# Mutating an antibody Fv against a cupin

The target was a cupin from the Patescibacteria group.

Target sequence: MVVMPNTIIKPWGFEIKLTDDSLPYSGKIAFTKAGHRWSLQSHDQKTETITLLSGQAKFTLGQDTNEMKPNIGYTVLPNTIHRFEAISDCVTVEIATPEIGTTTRLQDDFNRPSETETIRNSPNRGWNNLNE

Starting Fv, with its heavy (H:) and light (L:) chains each numbered sequentially: VH: DVQLQESGPSLVKPSQTLSLTCSVTGDSITRINLSWIRKFPGNRLEYMGYVTLLGITVYNPSLKSRISITRDTSKNQYYLDLNSVTTEDTATYYCANLSLQYWGQGTLVTVSA VL: DIVLTQSPATLSVTPGNSVSLSCRASQSVLILLHWYQQKSHESPRLLIKAASELMSGIPSRFSGSGSGTDFTLSINSVETEDFGMYFCQQNLNGQSTFGGGTKLEIK

This is the structural model for those sequences.
Amino acid sequence: MVVMPNTIIKPWGFEIKLTDDSLPYSGKIAFTKAGHRWSLQSHDQKTETITLLSGQAKFTLGQDTNEMKPNIGYTVLPNTIHRFEAISDCVTVEIATPEIGTTTRLQDDFNRPSETETIRNSPNRGWNNLNE
Amino acid sequence: DVQLQESGPSLVKPSQTLSLTCSVTGDSITRINLSWIRKFPGNRLEYMGYVTLLGITVYNPSLKSRISITRDTSKNQYYLDLNSVTTEDTATYYCANLSLQYWGQGTLVTVSA
Amino acid sequence: DIVLTQSPATLSVTPGNSVSLSCRASQSVLILLHWYQQKSHESPRLLIKAASELMSGIPSRFSGSGSGTDFTLSINSVETEDFGMYFCQQNLNGQSTFGGGTKLEIK
């Protein structure tokens, strides 16, 4: 089965969602611009593993912030605070349990609200931003 | 609708293992993250630990040497084992989802000789 | 362990008046602080998530505020159904702890 790509525009770059929401797992590729970072966040239900494929980055996981080693799996359990920060242009892969629950944004350079089920399912989320 | 229900003995003798079951209806436990919580006499709540939908467990460090959370996906059940109990383990035991939004009804377990 | 201290331990109020319940953390929990109500013979009920997010089905007279170490649950115009125990809980990095509770009772 071939899934059509779903590109989601973010203020720090973009994501390509590789998996349909009906599957019991989630996969994404993220492209993060140099000097940009994701929100400091936690997920109330999701377990995910993030790996750096290319570029230089720092990764905050719980109490630790370190330079992210390429091709290493960084597993984030529910309610664990984490943040990705790109030093250069970066490509990451995320493998996760299904996209359910809430992502709480604890700090965000772009003043975005936390990502609830309602916001995630809102019309026009991501697709309209592809034309910019 | 997901529903949780605790079951097990109401009386356990000191030094024995306390064993409880959380039965889940309305969804498969392969899609649920689950917590165990207890409430002592005097209204003190203690978070005991959780298990993710992948089966990864995390325990309260104060209980880590005595606690085990397991599951049987074929029965759609979670289990709590607490070894070497004392009268200080007398409490009402709850299972709940990880975000603690929905809870079982609770089951009182008394530890006495 | 992150210790949560709730005050007062008991709060007596006449229905119709407003109250505030305090929860203080021994170290910052950012906004990862949650509020629960537990009435006699019932399981706890989640009221407020992440310091200030009101849960669906919870009356708008409940609100939460705070961040870091100081948090407040407010009940505007207390109703008779609101009497019971109130707990705060933090879950930063998966090592969850609860406060000691505040009993809200009729004056």

All structures and binding outcomes here were computed and would need experiments to confirm them.

## Step 1

The binder with H:T52L/L:L32W/L:G94W was predicted to be a much weaker hit than the starting Fv, which remained the working design. H:T52 had rested on target P78 and L:L32 on target L106, while L:G94 grazed target N79. The variant could not be placed reliably. All three residues grew, so crowding was a plausible cause.

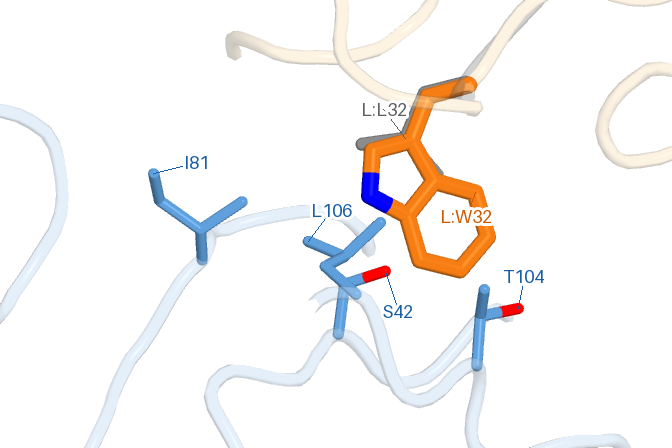
L:L32W overlaid on the earlier pose, with the old side chain gray, the new one orange and target S42, I81, T104 and L106 blue. These views use one predicted model apiece and draw its polar contacts as dashes; the discussion ignores those that don't recur across predictions.

## Step 2

Our model suggested that H:L53V/L:I31V/L:L32G hindered recognition of the target, so the set was dropped. H:L53 had covered target T97, L:I31 target T104 and L106, and L:L32 target L106. No dependable pose emerged, but each mutation removed carbon atoms and may have left this surface less snugly covered.

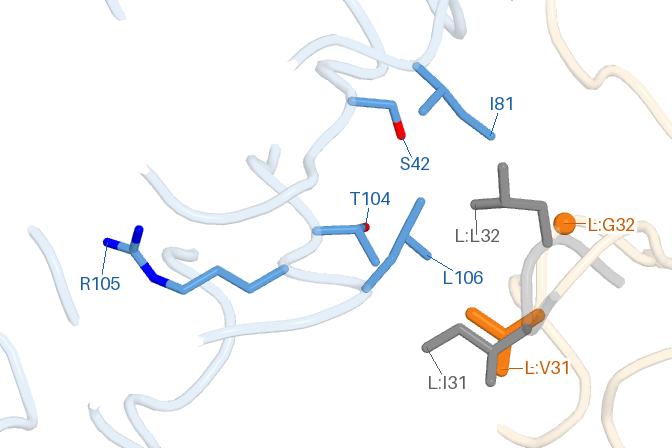
L:I31V/L:L32G beside target S42, I81, T104, R105 and L106.

## Step 3

H:T52S/L:L92T/L:N93F was rejected as probably a far worse binder, according to the prediction. H:T52 had touched target P78, and L:L92 target I81. L:N93 had hydrogen-bonded to the target backbone at N79 and I81. The new arrangement was uncertain, although phenylalanine lacks asparagine's polar amide and may have disturbed this close backbone pairing.

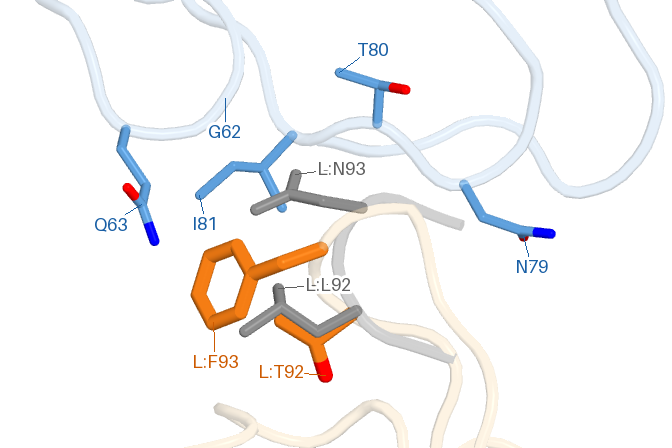
L:N93F/L:L92T overlaid on the earlier pose, with target G62, Q63, N79, T80 and I81.

## Step 4

Judged against the working design, the H:L98F/H:S99R/L:N91H variant's predicted hold was looser, and it was discarded. H:L98 had leaned on target P78, H:S99 had brushed target D44, and L:N91 had hydrogen-bonded to target N79. Arginine can pair with aspartate, but without a trustworthy structure there was no evidence that H:R99 did.

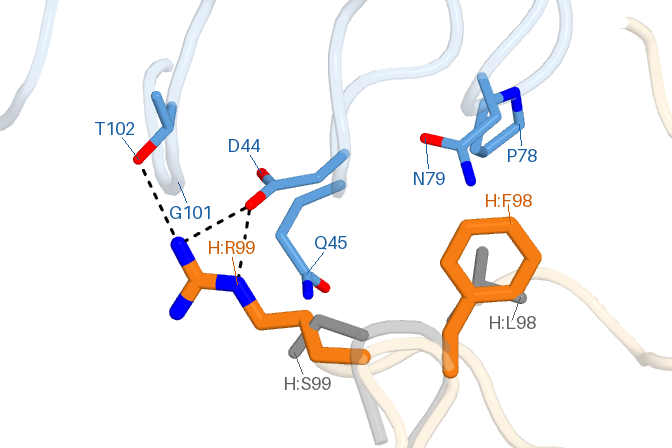
H:L98F/H:S99R near target D44, Q45, P78 and N79.

## Step 5

With H:N33L/L:L30I/L:N91H, the binder was a much weaker predicted hit and was set aside. H:N33 had hydrogen-bonded to the backbone of target Q45, and L:N91 to target N79, while L:L30 lay against target I81 and L106. The pose was unresolved. Leucine's side chain cannot hydrogen-bond, which suggested one possible cost.

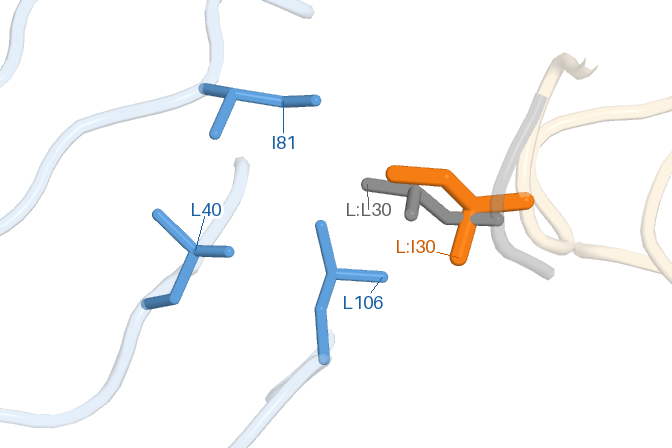
L:L30I beside target L40, I81 and L106.

## Step 6

The model suggested that H:L54E/L:K49Y/L:L92K greatly hindered recognition, and none was kept. The framework residue L:K49 had formed a salt bridge with target D44 and a hydrogen bond with target T102. H:L54 had covered target T47 and T97, and L:L92 target I81. No convincing complex formed, perhaps because the mutations removed a paired charge and put new charges at nonpolar contacts.

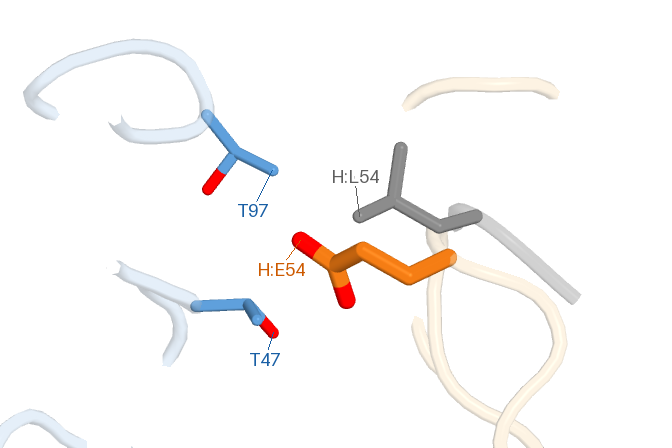
H:L54E overlaid on the earlier pose, with target T47 and T97.

## Step 7

The prediction marked H:N33S/H:T52S/H:I56L as probably a far worse binder, leaving the working design unchanged. The original residues had met target Q45, P78 and L77, respectively. These conservative mutations may have compromised reach and shape, but the variant's placement was too uncertain to tell.

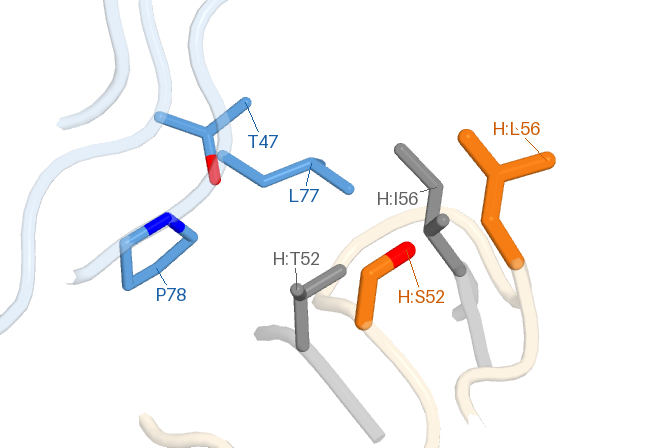
H:T52S/H:I56L overlaid on the earlier pose, with target T47, L77 and P78.

## Step 8

Against the working design, L:L32W/L:A50Y/L:L92T had a far looser modelled hold and was dropped. L:L32 and L:L92 had sat against target L106 and I81, whereas L:A50 had no lasting contact. The new contacts could not be established. The large rings may have lacked room, and threonine offered less nonpolar surface than leucine.

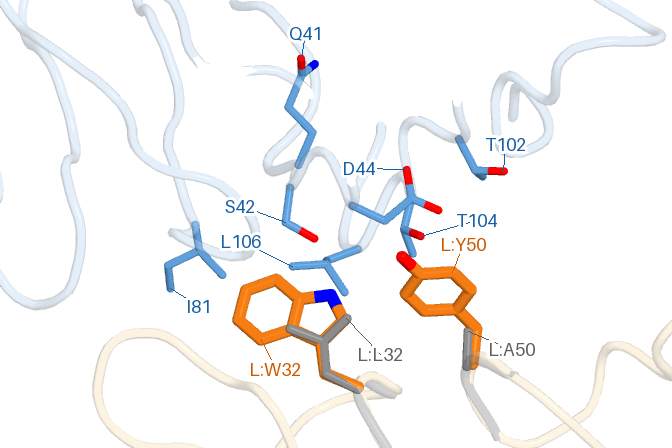
L:L32W/L:A50Y overlaid on the earlier pose, near target S42, D44, T102, T104 and L106.

## Step 9

The binder with H:S99H/L:A50Q/L:G94H was computed to be a much weaker hit and was not retained. H:S99 and L:G94 had only skimmed target D44 and N79, and L:A50 had no steady partner. Such sparse contacts did not explain the loss, and the variant gave no reliable structure to inspect.

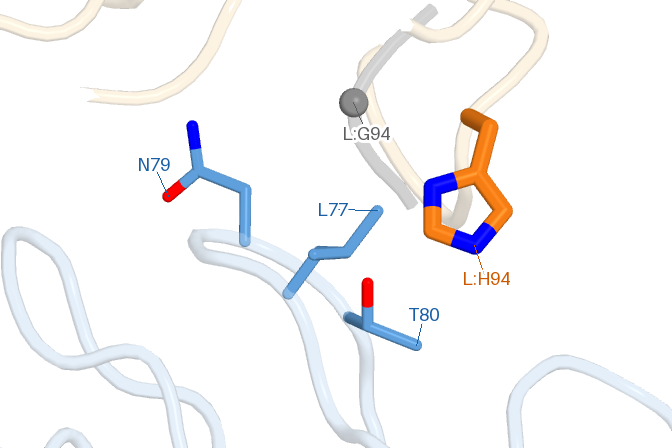
L:G94H beside target L77, N79 and T80.

## Step 10

Our model indicated that L:L32V/L:N91S/L:N93S severely hindered recognition, so the working design stood. L:L32 had contacted target L106, L:N91 target N79, and L:N93 the target backbone at N79 and I81. Serine is polar but shorter than asparagine and may have fallen short of its partners, though the pose remained undetermined.

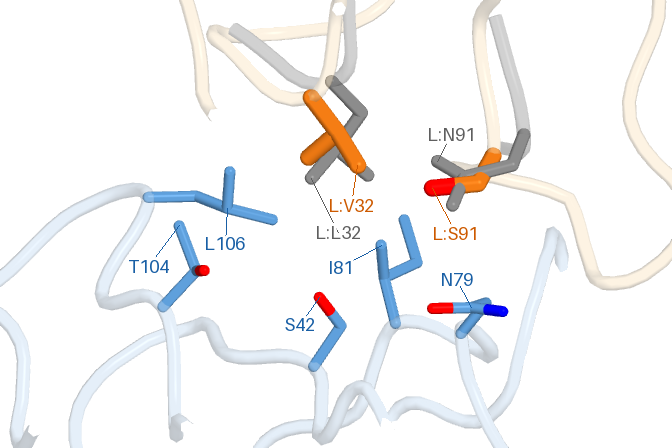
L:L32V/L:N91S overlaid on the earlier pose, with target S42, N79, I81, T104 and L106.

## Step 11

H:T52L/H:L98Y/L:L32F was probably a far worse binder by prediction, and it was rejected. H:T52 and H:L98 had both pressed against target P78, and L:L32 against target L106. The variant found no well-defined position, possibly because these sites could not accommodate the combined bulk.

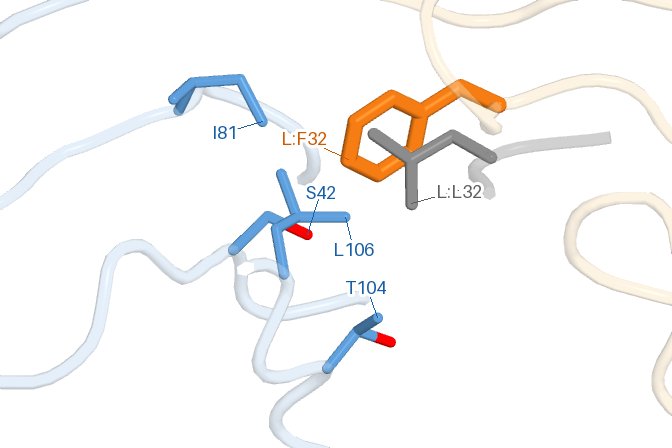
L:L32F beside target S42, I81, T104 and L106.

## Step 12

Judged against the working design, the L:L30Y/L:I31K/L:G94N variant's predicted hold was firmer, and all three mutations were carried forward. L:Y30 kept leucine's contacts with target I81 and L106, and its larger ring also reached target L40. L:K31 still lay along target T104 and L106, as lysine's long hydrocarbon stem allows, and added a hydrogen bond to the backbone of target R105.

Where glycine had merely grazed target N79, L:N94 hydrogen-bonded to target T80 and the backbone of target P78. Neighboring L:N93 gained contact with target G62. The benefit plausibly came from adding interactions while preserving existing packing, although no single mutation could be credited.

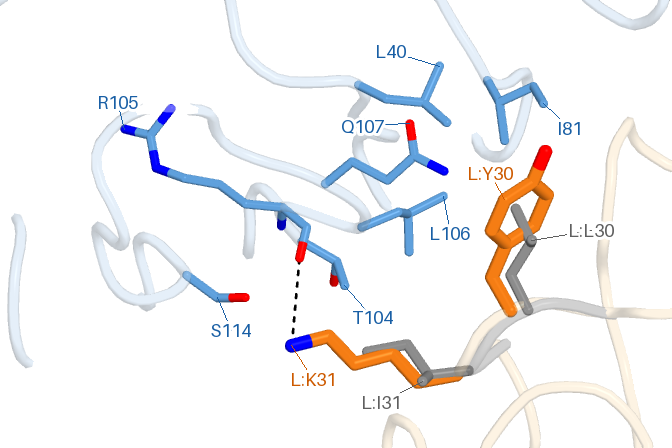
L:L30Y/L:I31K near target L40, I81, T104, R105 and L106.

## Step 13

The binder with L:Y30K/L:K31G/L:N94R was a weaker predicted hit than the new working design and was discarded. L:K30 retained tyrosine's packing partners. L:R94 kept the bond to target T80, exchanged the backbone bond at target P78 for one at N79, and lay against target L77 and N79. L:G31, however, lost the bond to target R105 and most of its packing, only brushing target L106.

Elsewhere, H:Y50, H:S99 and L:L32 gained contacts with target P78, D44 and S42, respectively. Losing the L:K31 side chain and the L:Y30 ring may have outweighed those gains.

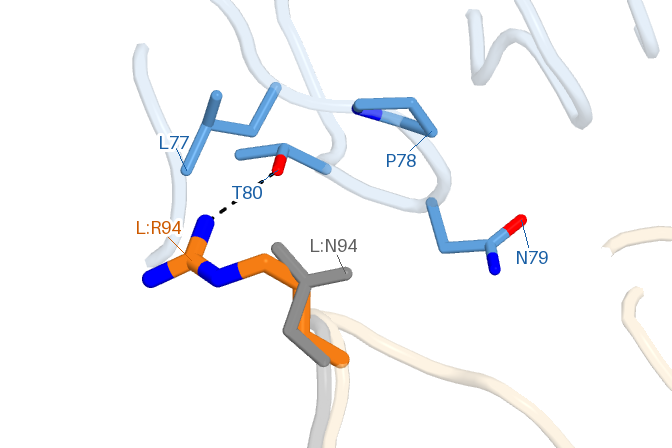
L:N94R beside target L77, P78, N79 and T80.

## Step 14

The model suggested that H:T52L/H:L54F/L:K49Y hindered recognition, and the set was left behind. H:L52 still met target P78, and H:F54 target T47 and T97, but H:I56 lost contact with target L77. L:Y49 gave up the salt bridge to target D44 and only skimmed target T116. The missing charge pair was a likely contributor, consistent with step 6.

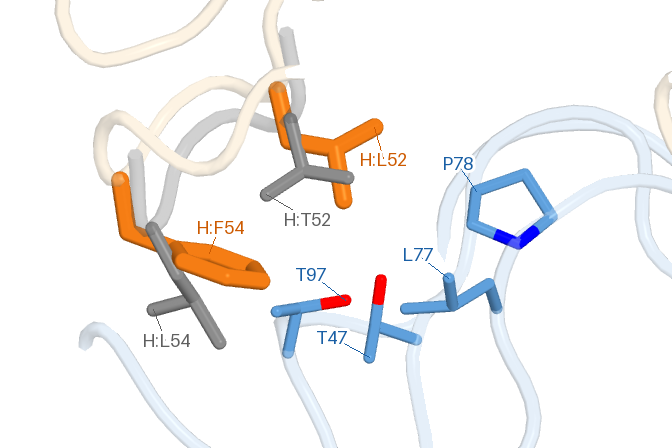
H:T52L/H:L54F beside target T47, L77, P78 and T97.

## Step 15

The prediction marked H:L53E/L:Y30L/L:L32F as probably a far worse binder, so nothing changed. H:L53 had rested on target T97, L:Y30 on target L40, I81 and L106, and L:L32 on target T104 and L106. No credible pose was found. Possible costs included burying a glutamate, crowding by phenylalanine and reverting to L:L30, which had not reached target L40.

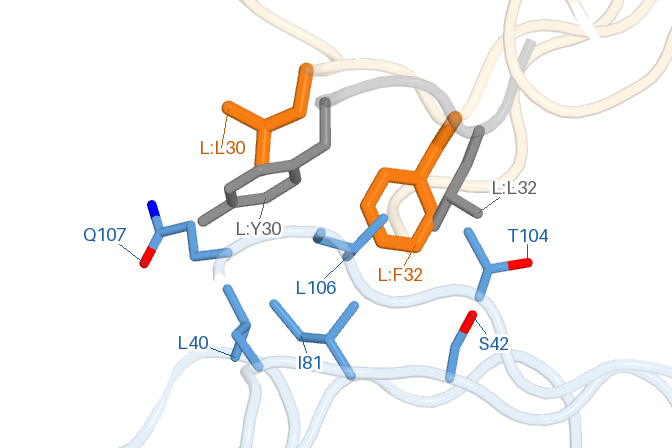
L:Y30L/L:L32F overlaid on the earlier pose, near target L40, S42, I81, T104 and L106.

## Step 16

Compared with the working design, H:S99P/L:L33V/L:Q95R had a firmer modelled hold, and all three mutations were adopted. H:S99 had no steady contact at this stage, whereas H:P99 settled against target Q45. Neither light-chain position engaged the target consistently before or after.

H:Y50 gained a hydrogen bond to the backbone of target P78 as H:T52 lost its packing there, and L:L32 reached target S42. Proline restricts backbone motion and may have steadied its loop, but indirect effects of the other mutations could not be excluded.

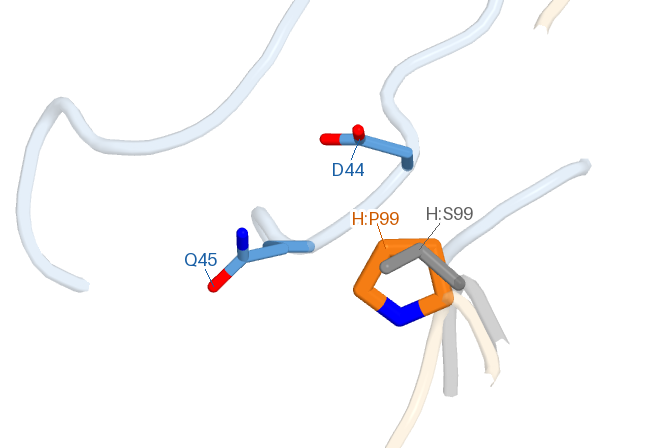
H:S99P beside target D44 and Q45.

## Step 17

The binder with H:L54R/L:Y30L/L:N94T was a much weaker predicted hit and was not kept. H:L54 had covered target T47 and T97, L:Y30 had spanned target L40, I81 and L106, and L:N94 had bonded to target P78 and T80. The variant's geometry was unclear. A charge at a packing site, combined with shorter light-chain side chains, may have undermined these contacts.

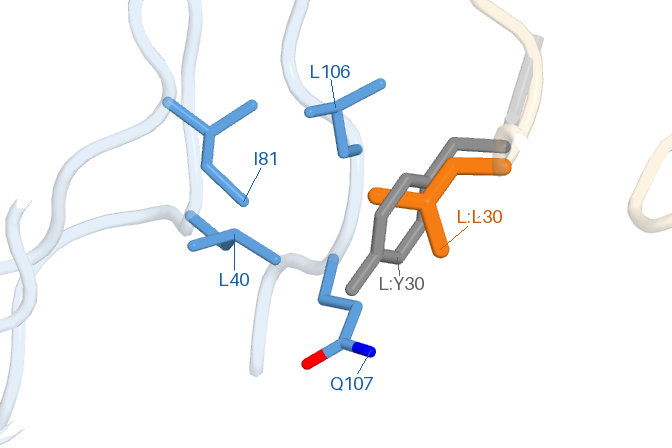
L:Y30L beside target L40, I81, L106 and Q107.

## The final design and what the target favored

The best design came from step 16 and carried H:S99P/L:L30Y/L:I31K/L:L33V/L:G94N/L:Q95R. It was predicted to bind far better than the starting Fv, with moderate confidence in its modelled interface.

Final sequence: VH: DVQLQESGPSLVKPSQTLSLTCSVTGDSITRINLSWIRKFPGNRLEYMGYVTLLGITVYNPSLKSRISITRDTSKNQYYLDLNSVTTEDTATYYCANLPLQYWGQGTLVTVSA VL: DIVLTQSPATLSVTPGNSVSLSCRASQSVYKLVHWYQQKSHESPRLLIKAASELMSGIPSRFSGSGSGTDFTLSINSVETEDFGMYFCQQNLNNRSTFGGGTKLEIK

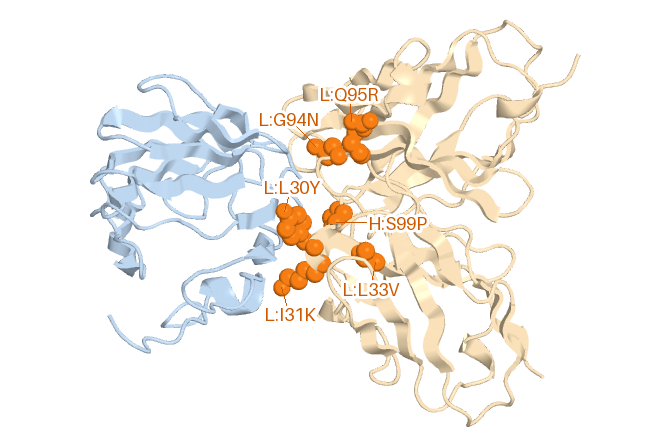
The whole final complex, with the target pale blue, the binder pale orange and the mutated side chains as orange spheres.

Because mutations came in groups, preferences at single positions remained inferences. The predictions favored a tyrosine, L:Y30, across target L40, I81 and L106, supported by the aliphatic L:L32 and L:L92. The long L:K31 side chain lay against target T104, although its bond to target R105 was absent from the final model. On the heavy chain, aliphatic H:L53, H:L54 and H:I56 covered target T97, T47 and L77, and compact H:P99 met target Q45.

For polar contacts, the predictions favored asparagines: L:N91, L:N93 and L:N94 along the target loop from P78 to I81, and H:N33 at the backbone of target Q45. H:Y50 added a hydrogen bond to target P78, and positively charged L:K49 paired with target D44.

The predictions disfavored sets that replaced those asparagines, removed the salt bridge, enlarged or shrank L:L32, or put charges at H:L53, H:L54 or L:L92. They favored keeping this core and extending it from lightly engaged neighboring positions.